# Designing a nanobody against a bacterial DUF4911 domain-containing protein

The site on this bacterial DUF4911 domain-containing protein poses a mixed chemical problem. Its helices display nonpolar side chains, which favor burial, beside acidic ones, which are costly to remove from water without a polar partner.

Target sequence: MPVPLPTIDDDALVWRRIRVPERDVGFVRGVLEASEGLACMFAEKGGDLMLVSPSSQEQRLDEVIDDLRVELGAIVTERGANGGRKREPSSDGHA

Starting nanobody sequence: DVQLQASGGGSVQAGGSLRLSCVASQNLSIFHLMGWYRQVPGSQRERVALIYSGGADYAGSVEGRFTISRDNAKNSIYLQMNNLKPEDSAVYYCRALSGDAYWGQGTQVTVSS

Predicted complex (target, then binder):
């Protein structure tokens, strides 16, 4: 069941969808909860996670996600901002 | 920039204990994840233990025998290694992540049967 996005005082949000090994979901939740004010996490089955953050925290959120990518093999599957869509990540990612 | 210095390795007999230390040049609060890795020659480094502000995570092969901890006042993390086995012999490295990844130099652990 989908969980609604949290209400935030500023009107700017960023969001990232990531996939981690299912066994690591609890660990990721712990990291995010210990990271005061960084993001709300919405978990779906299979290690599919939606992370939502104020746009002011975008760099900090991406740093944590990069650490999770390095340590757990997390994969960023979608990203966006401000309730509108940015370009989705491309599988060919190279410039 | 960020420097990590690992120490505490040595030689012990199987069943023995060692405590590794890793001192960071900066306050540990800047790191989202810290941990210990180990490497035997010819293999890739393997994750042994991770620590974050809400808890710790361990490789299955060391769970119950190794304990990671941190001391913010000393800018240090530790790896207490109990009931050591010959297969724990490796060079141990500490690591810290804050968007970038930092490594300490290795400290050798040798466990003889």

All structures and binding effects described here are computed predictions, not laboratory measurements. Numbering is sequential along each chain and follows no antibody scheme. Each trial changes the reference, the best nanobody so far, and is compared with it.

## The CDR loops and the target helices

In trial 1, changing leucine 33 to glycine, tyrosine 52 to tryptophan and serine 53 to asparagine is expected to hurt greatly. In the reference, Leu33 rests against target Phe27, Asp67 and Glu71, and Tyr52 covers target Phe27, Gly30 and Val31. Glycine would remove packing while tryptophan adds bulk, but the variant cannot be placed reliably, leaving the cause uncertain.

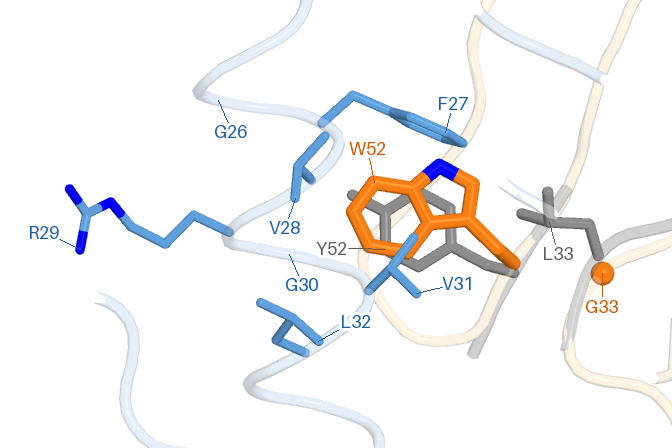
Tyrosine 52 to tryptophan and leucine 33 to glycine, overlaid on the earlier pose, with old side chains gray, new ones orange and target residues, including Phe27 and Val31, blue. Only one of the repeated predictions is pictured each time, with dashes for its possible hydrogen bonds; a bond that most other predictions lack is treated as absent in the text.

Trial 2 changes aspartate 100 to arginine, and computed binding goes down sharply. Asp100 in CDR3 only grazes target Asp67, and the variant has no dependable modelled position, so the contacts do not explain the loss.

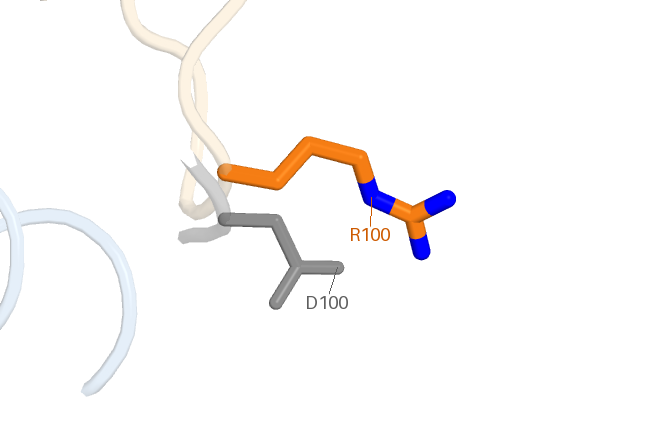
Aspartate 100 to arginine, with no target residue close enough to draw.

With serine 53 to tyrosine, serine 98 to proline and glycine 99 to glutamate, trial 3 is predicted to bind much more weakly. The backbone of the original Gly99 hydrogen-bonds to target Asp67. Proline may distort CDR3 and glutamate may repel that acid, though no reliable complex emerges to confirm either.

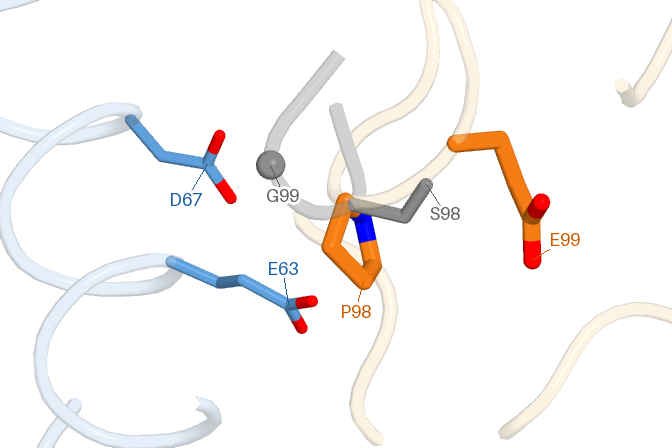
Serine 98 to proline and glycine 99 to glutamate, overlaid near target Glu63 and Asp67.

## Around target Phe27 and Glu71

Trial 4 changes leucine 50 to arginine, glycine 55 to phenylalanine and aspartate 100 to arginine, and predicted affinity is higher. Arg50 keeps leucine's packing against target Phe27 and Glu71 and adds salt bridges to target Asp24 and Glu71. Phe55 covers target Phe27 and Gly30, where glycine made no lasting contact. The nanobody shifts, and its Tyr52 leaves target Gly30 and hydrogen-bonds to target Asp67. Arg100 has no steady partner and was unfavorable alone, so the CDR2 changes are the likelier contributors. All three carry forward.

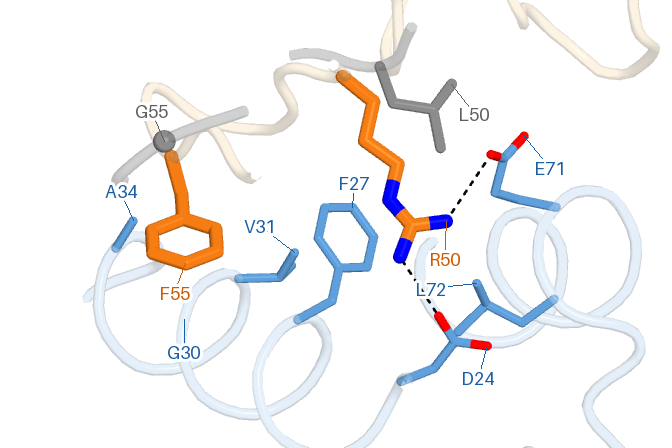
Leucine 50 to arginine and glycine 55 to phenylalanine, with target Asp24, Phe27, Gly30 and Glu71.

Trial 5, combining leucine 33 to phenylalanine, arginine 50 to phenylalanine and tyrosine 52 to aspartate, is expected to give a far weaker binder. Its placement is uncertain, but Phe50 cannot form arginine's salt bridges, and Asp52 would put negative charge where tyrosine bonded to target Asp67.

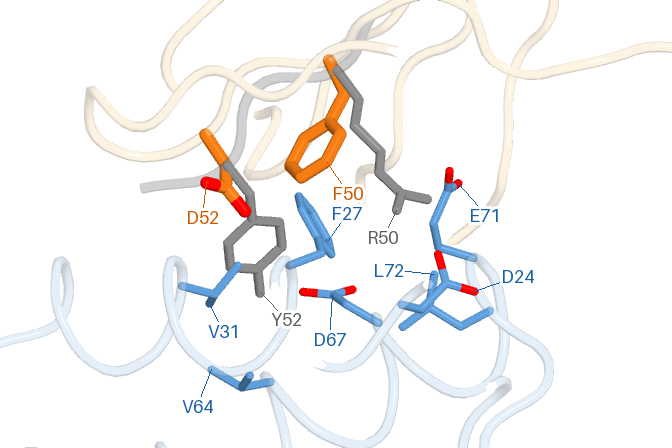
Tyrosine 52 to aspartate and arginine 50 to phenylalanine, overlaid near target Asp24, Asp67 and Glu71.

Changing leucine 33 to alanine, aspartate 57 to asparagine and leucine 97 to alanine in trial 6 lowers predicted affinity steeply. In the reference, Leu33 and Asp57 touch target Phe27, while Leu97 lies against target Asp67 and Val70. The alanines may be too short to preserve the leucines' packing, although the new contacts are unresolved.

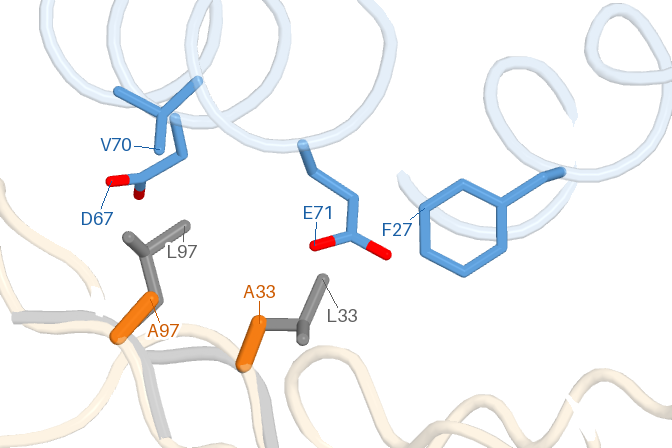
Leucines 33 and 97 to alanine, overlaid near target Phe27, Asp67, Val70 and Glu71.

In trial 7, leucine 33 to methionine, arginine 50 to serine and leucine 97 to glutamine are together expected to hurt substantially. Met33 retains leucine's contacts, Ser50 hydrogen-bonds to target Glu71, and Gln97 to target Asp67. These neutral bonds apparently do not make up for losing the Arg50 salt bridges and the bond from Tyr52 to target Asp67, even though framework Arg47 now pairs with target Asp24.

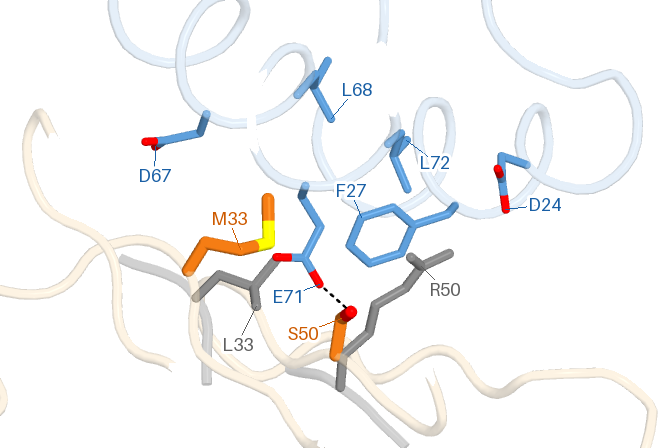
Arginine 50 to serine and leucine 33 to methionine, with target Asp24, Phe27, Asp67 and Glu71.

Trial 8 changes arginine 50 to tryptophan, aspartate 57 to leucine and arginine 95 to lysine, and computed binding falls a long way. Trp50 touches target Phe27 but forms no salt bridges. Leu57 settles on target Gly30 and Val31, while binder Phe55 loses target Phe27. Lys95 keeps the salt bridge to target Glu71 but lacks arginine's bond to the backbone of target Val70. Any of these losses could contribute.

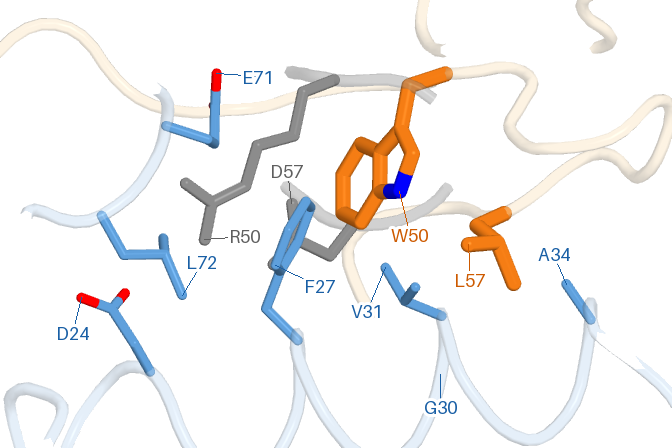
Arginine 50 to tryptophan and aspartate 57 to leucine, with target Asp24, Phe27, Gly30 and Val31.

## The target surface from Gly30 across to Val70

Trial 9, with glycine 54 to threonine and leucine 97 to valine, is predicted to bind much more tightly and becomes the reference. Thr54 just brushes target Ala34, and Val97 keeps leucine's contacts with target Asp67 and Val70. Binder Leu33 gains contact with target Asp67 as binder His32 loses it. These modest differences do not explain so large a gain. The β-branched side chains might steady their loops, but neither is tested alone.

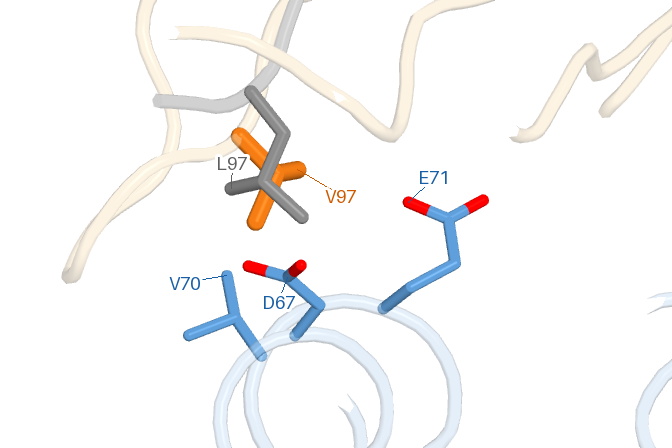
Leucine 97 to valine, with target Asp67, Val70 and Glu71.

Changing phenylalanine 55 to leucine in trial 10 makes predicted affinity far lower. Both side chains reach target Phe27, Gly30 and Val31, but binder Tyr52 now loses its hold on target Asp67. A flat ring probably covers the helix surface at the target's glycine better than a branched chain does.

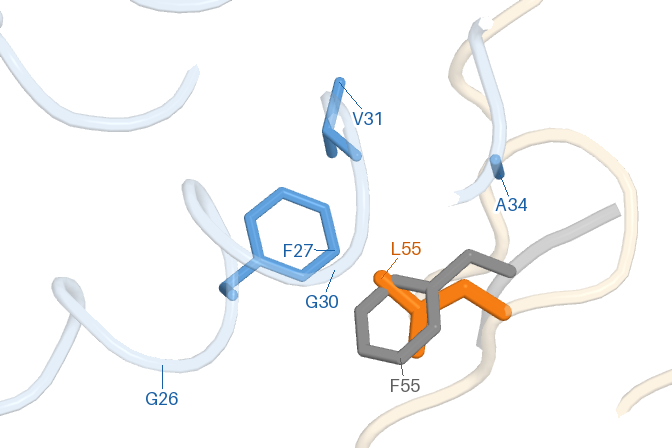
Phenylalanine 55 to leucine, with target Phe27, Gly30 and Val31.

Trial 11 changes leucine 33 to tyrosine and is expected to yield a weaker binder. Tyr33 gives up packing against target Asp67 and hydrogen-bonds to target Glu71. Binder Arg50 loses its salt bridge to that glutamate, and binder Arg95 its bond to the backbone of target Val70. The larger ring may displace useful neighbors.

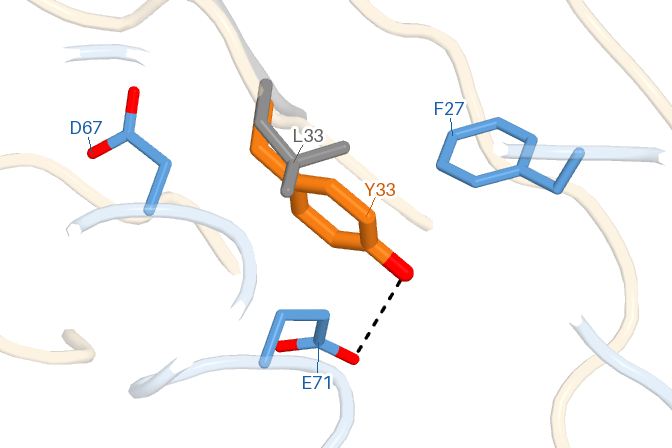
Leucine 33 to tyrosine, with target Phe27, Asp67 and Glu71.

## CDR2 and CDR3 around target Asp67

In trial 12, tyrosine 52 to arginine, threonine 54 to serine and glycine 99 to leucine send computed binding sharply down. No trustworthy complex is obtained. Arginine may suit Tyr52's nonpolar partners, target Val31 and Val64, poorly, and leucine may crowd the spot where Gly99 skims target Asp66 and Val70.

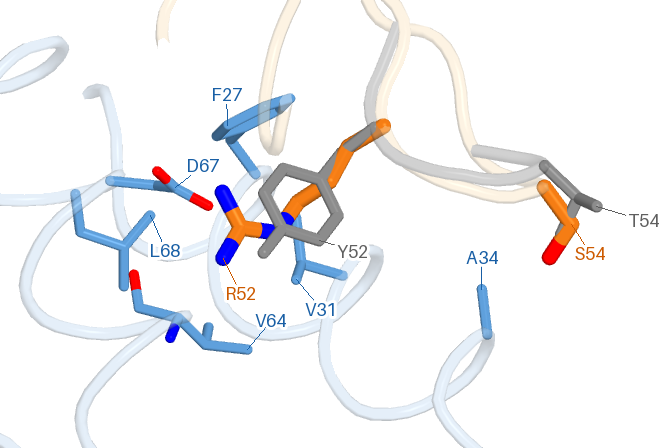
Tyrosine 52 to arginine and threonine 54 to serine, overlaid near target Val31, Ala34, Val64 and Asp67.

Trial 13 changes valine 97 to lysine and glycine 99 to arginine and is predicted to bind far more weakly. Its geometry is unresolved, but it trades Val97's compact packing against target Asp67 and Val70 for long, charged side chains. Nearby acids are apparently not enough to make added positive charge favorable.

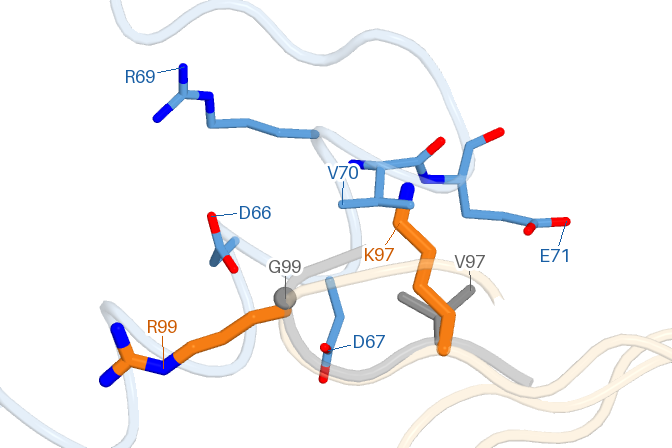
Valine 97 to lysine and glycine 99 to arginine, overlaid near target Asp66, Asp67, Val70 and Glu71.

Tyrosine 52 to leucine, in trial 14, is expected to help and is carried forward. Leu52 keeps contact with target Val31 and exchanges target Val64 and Asp67 for Phe27. In CDR1, Phe31 now meets target Arg60 and Val64, and His32 regains its hydrogen bond to target Asp67. The smaller side chain may let CDR1 settle closer, outweighing the loss of the salt bridge from binder Arg50 to target Glu71.

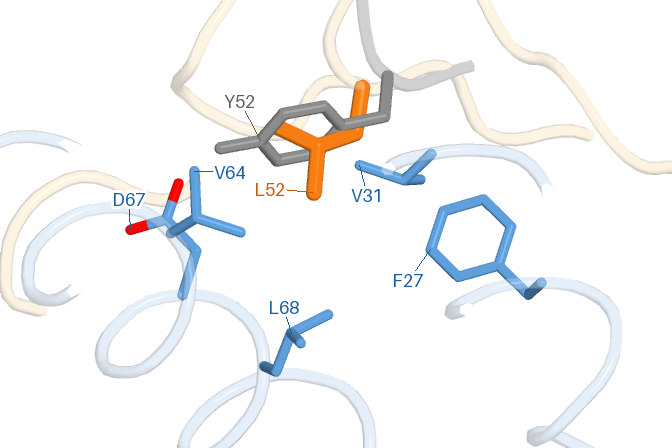
Tyrosine 52 to leucine, with target Phe27, Val31, Val64 and Asp67.

Trial 15 changes alanine 101 to valine, and predicted affinity is lower. Either residue makes only glancing contact with target Val70. At target Glu71, framework Tyr37 loses its hydrogen bond while binder Arg50 recovers its salt bridge, so the contacts offer no clear explanation.

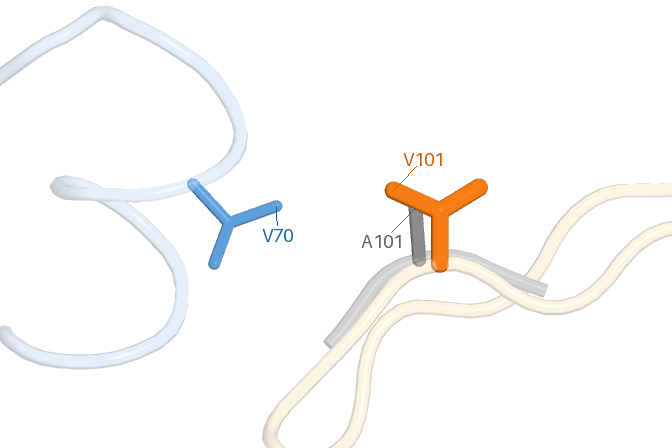
Alanine 101 to valine, with target Val70.

In trial 16, phenylalanine 55 to tyrosine and valine 97 to isoleucine leave computed binding about the same, and the reference is kept. Tyr55 covers the same residues as phenylalanine, Ile97 additionally reaches target Glu71, and binder Arg50 pairs with that acid again. Preserving both the ring and the β-branch may be why the pair is tolerated.

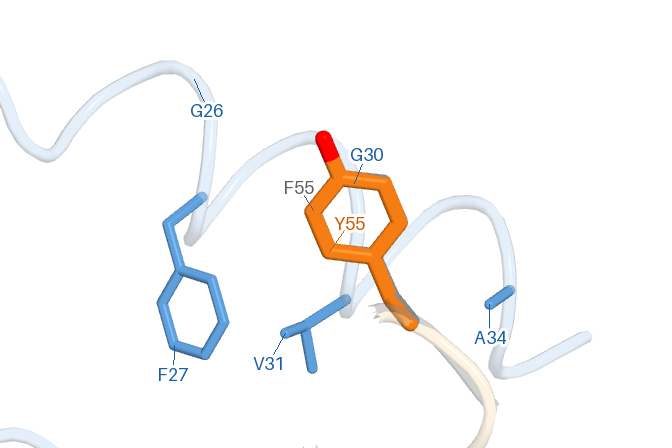
Phenylalanine 55 to tyrosine, with target Phe27, Gly30 and Val31.

## The whole interface

The best design comes from trial 14 and is predicted to bind far more tightly than the start. It carries the new residues Arg50, Leu52, Thr54, Phe55, Val97 and Arg100.

Final nanobody sequence: DVQLQASGGGSVQAGGSLRLSCVASQNLSIFHLMGWYRQVPGSQRERVARILSTFADYAGSVEGRFTISRDNAKNSIYLQMNNLKPEDSAVYYCRAVSGRAYWGQGTQVTVSS

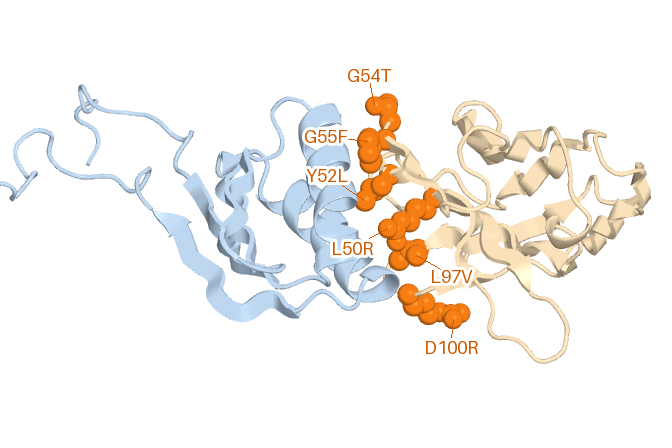
The final complex, with the target pale blue, the nanobody pale orange and side chains that differ from the start as orange spheres.

The predictions favor a binder that covers the target's Phe27, Gly30 and Val31 patch with leucines at 33 and 52 and an aromatic ring at 55. They also favor specific partners for the surrounding acids: binder Arg50 for target Asp24, His32 for target Asp67, and Tyr37 and Arg95 for target Glu71. A branched nonpolar residue at 97 suits target Val70, although valine's benefit cannot be separated from that of Thr54.

The predictions disfavor tyrosine at 33, leucine at 55 and valine at 101. Combinations that remove Arg50, put charge at 52 or 97, or replace Gly99 also fare poorly, though no single change in them is isolated as the cause.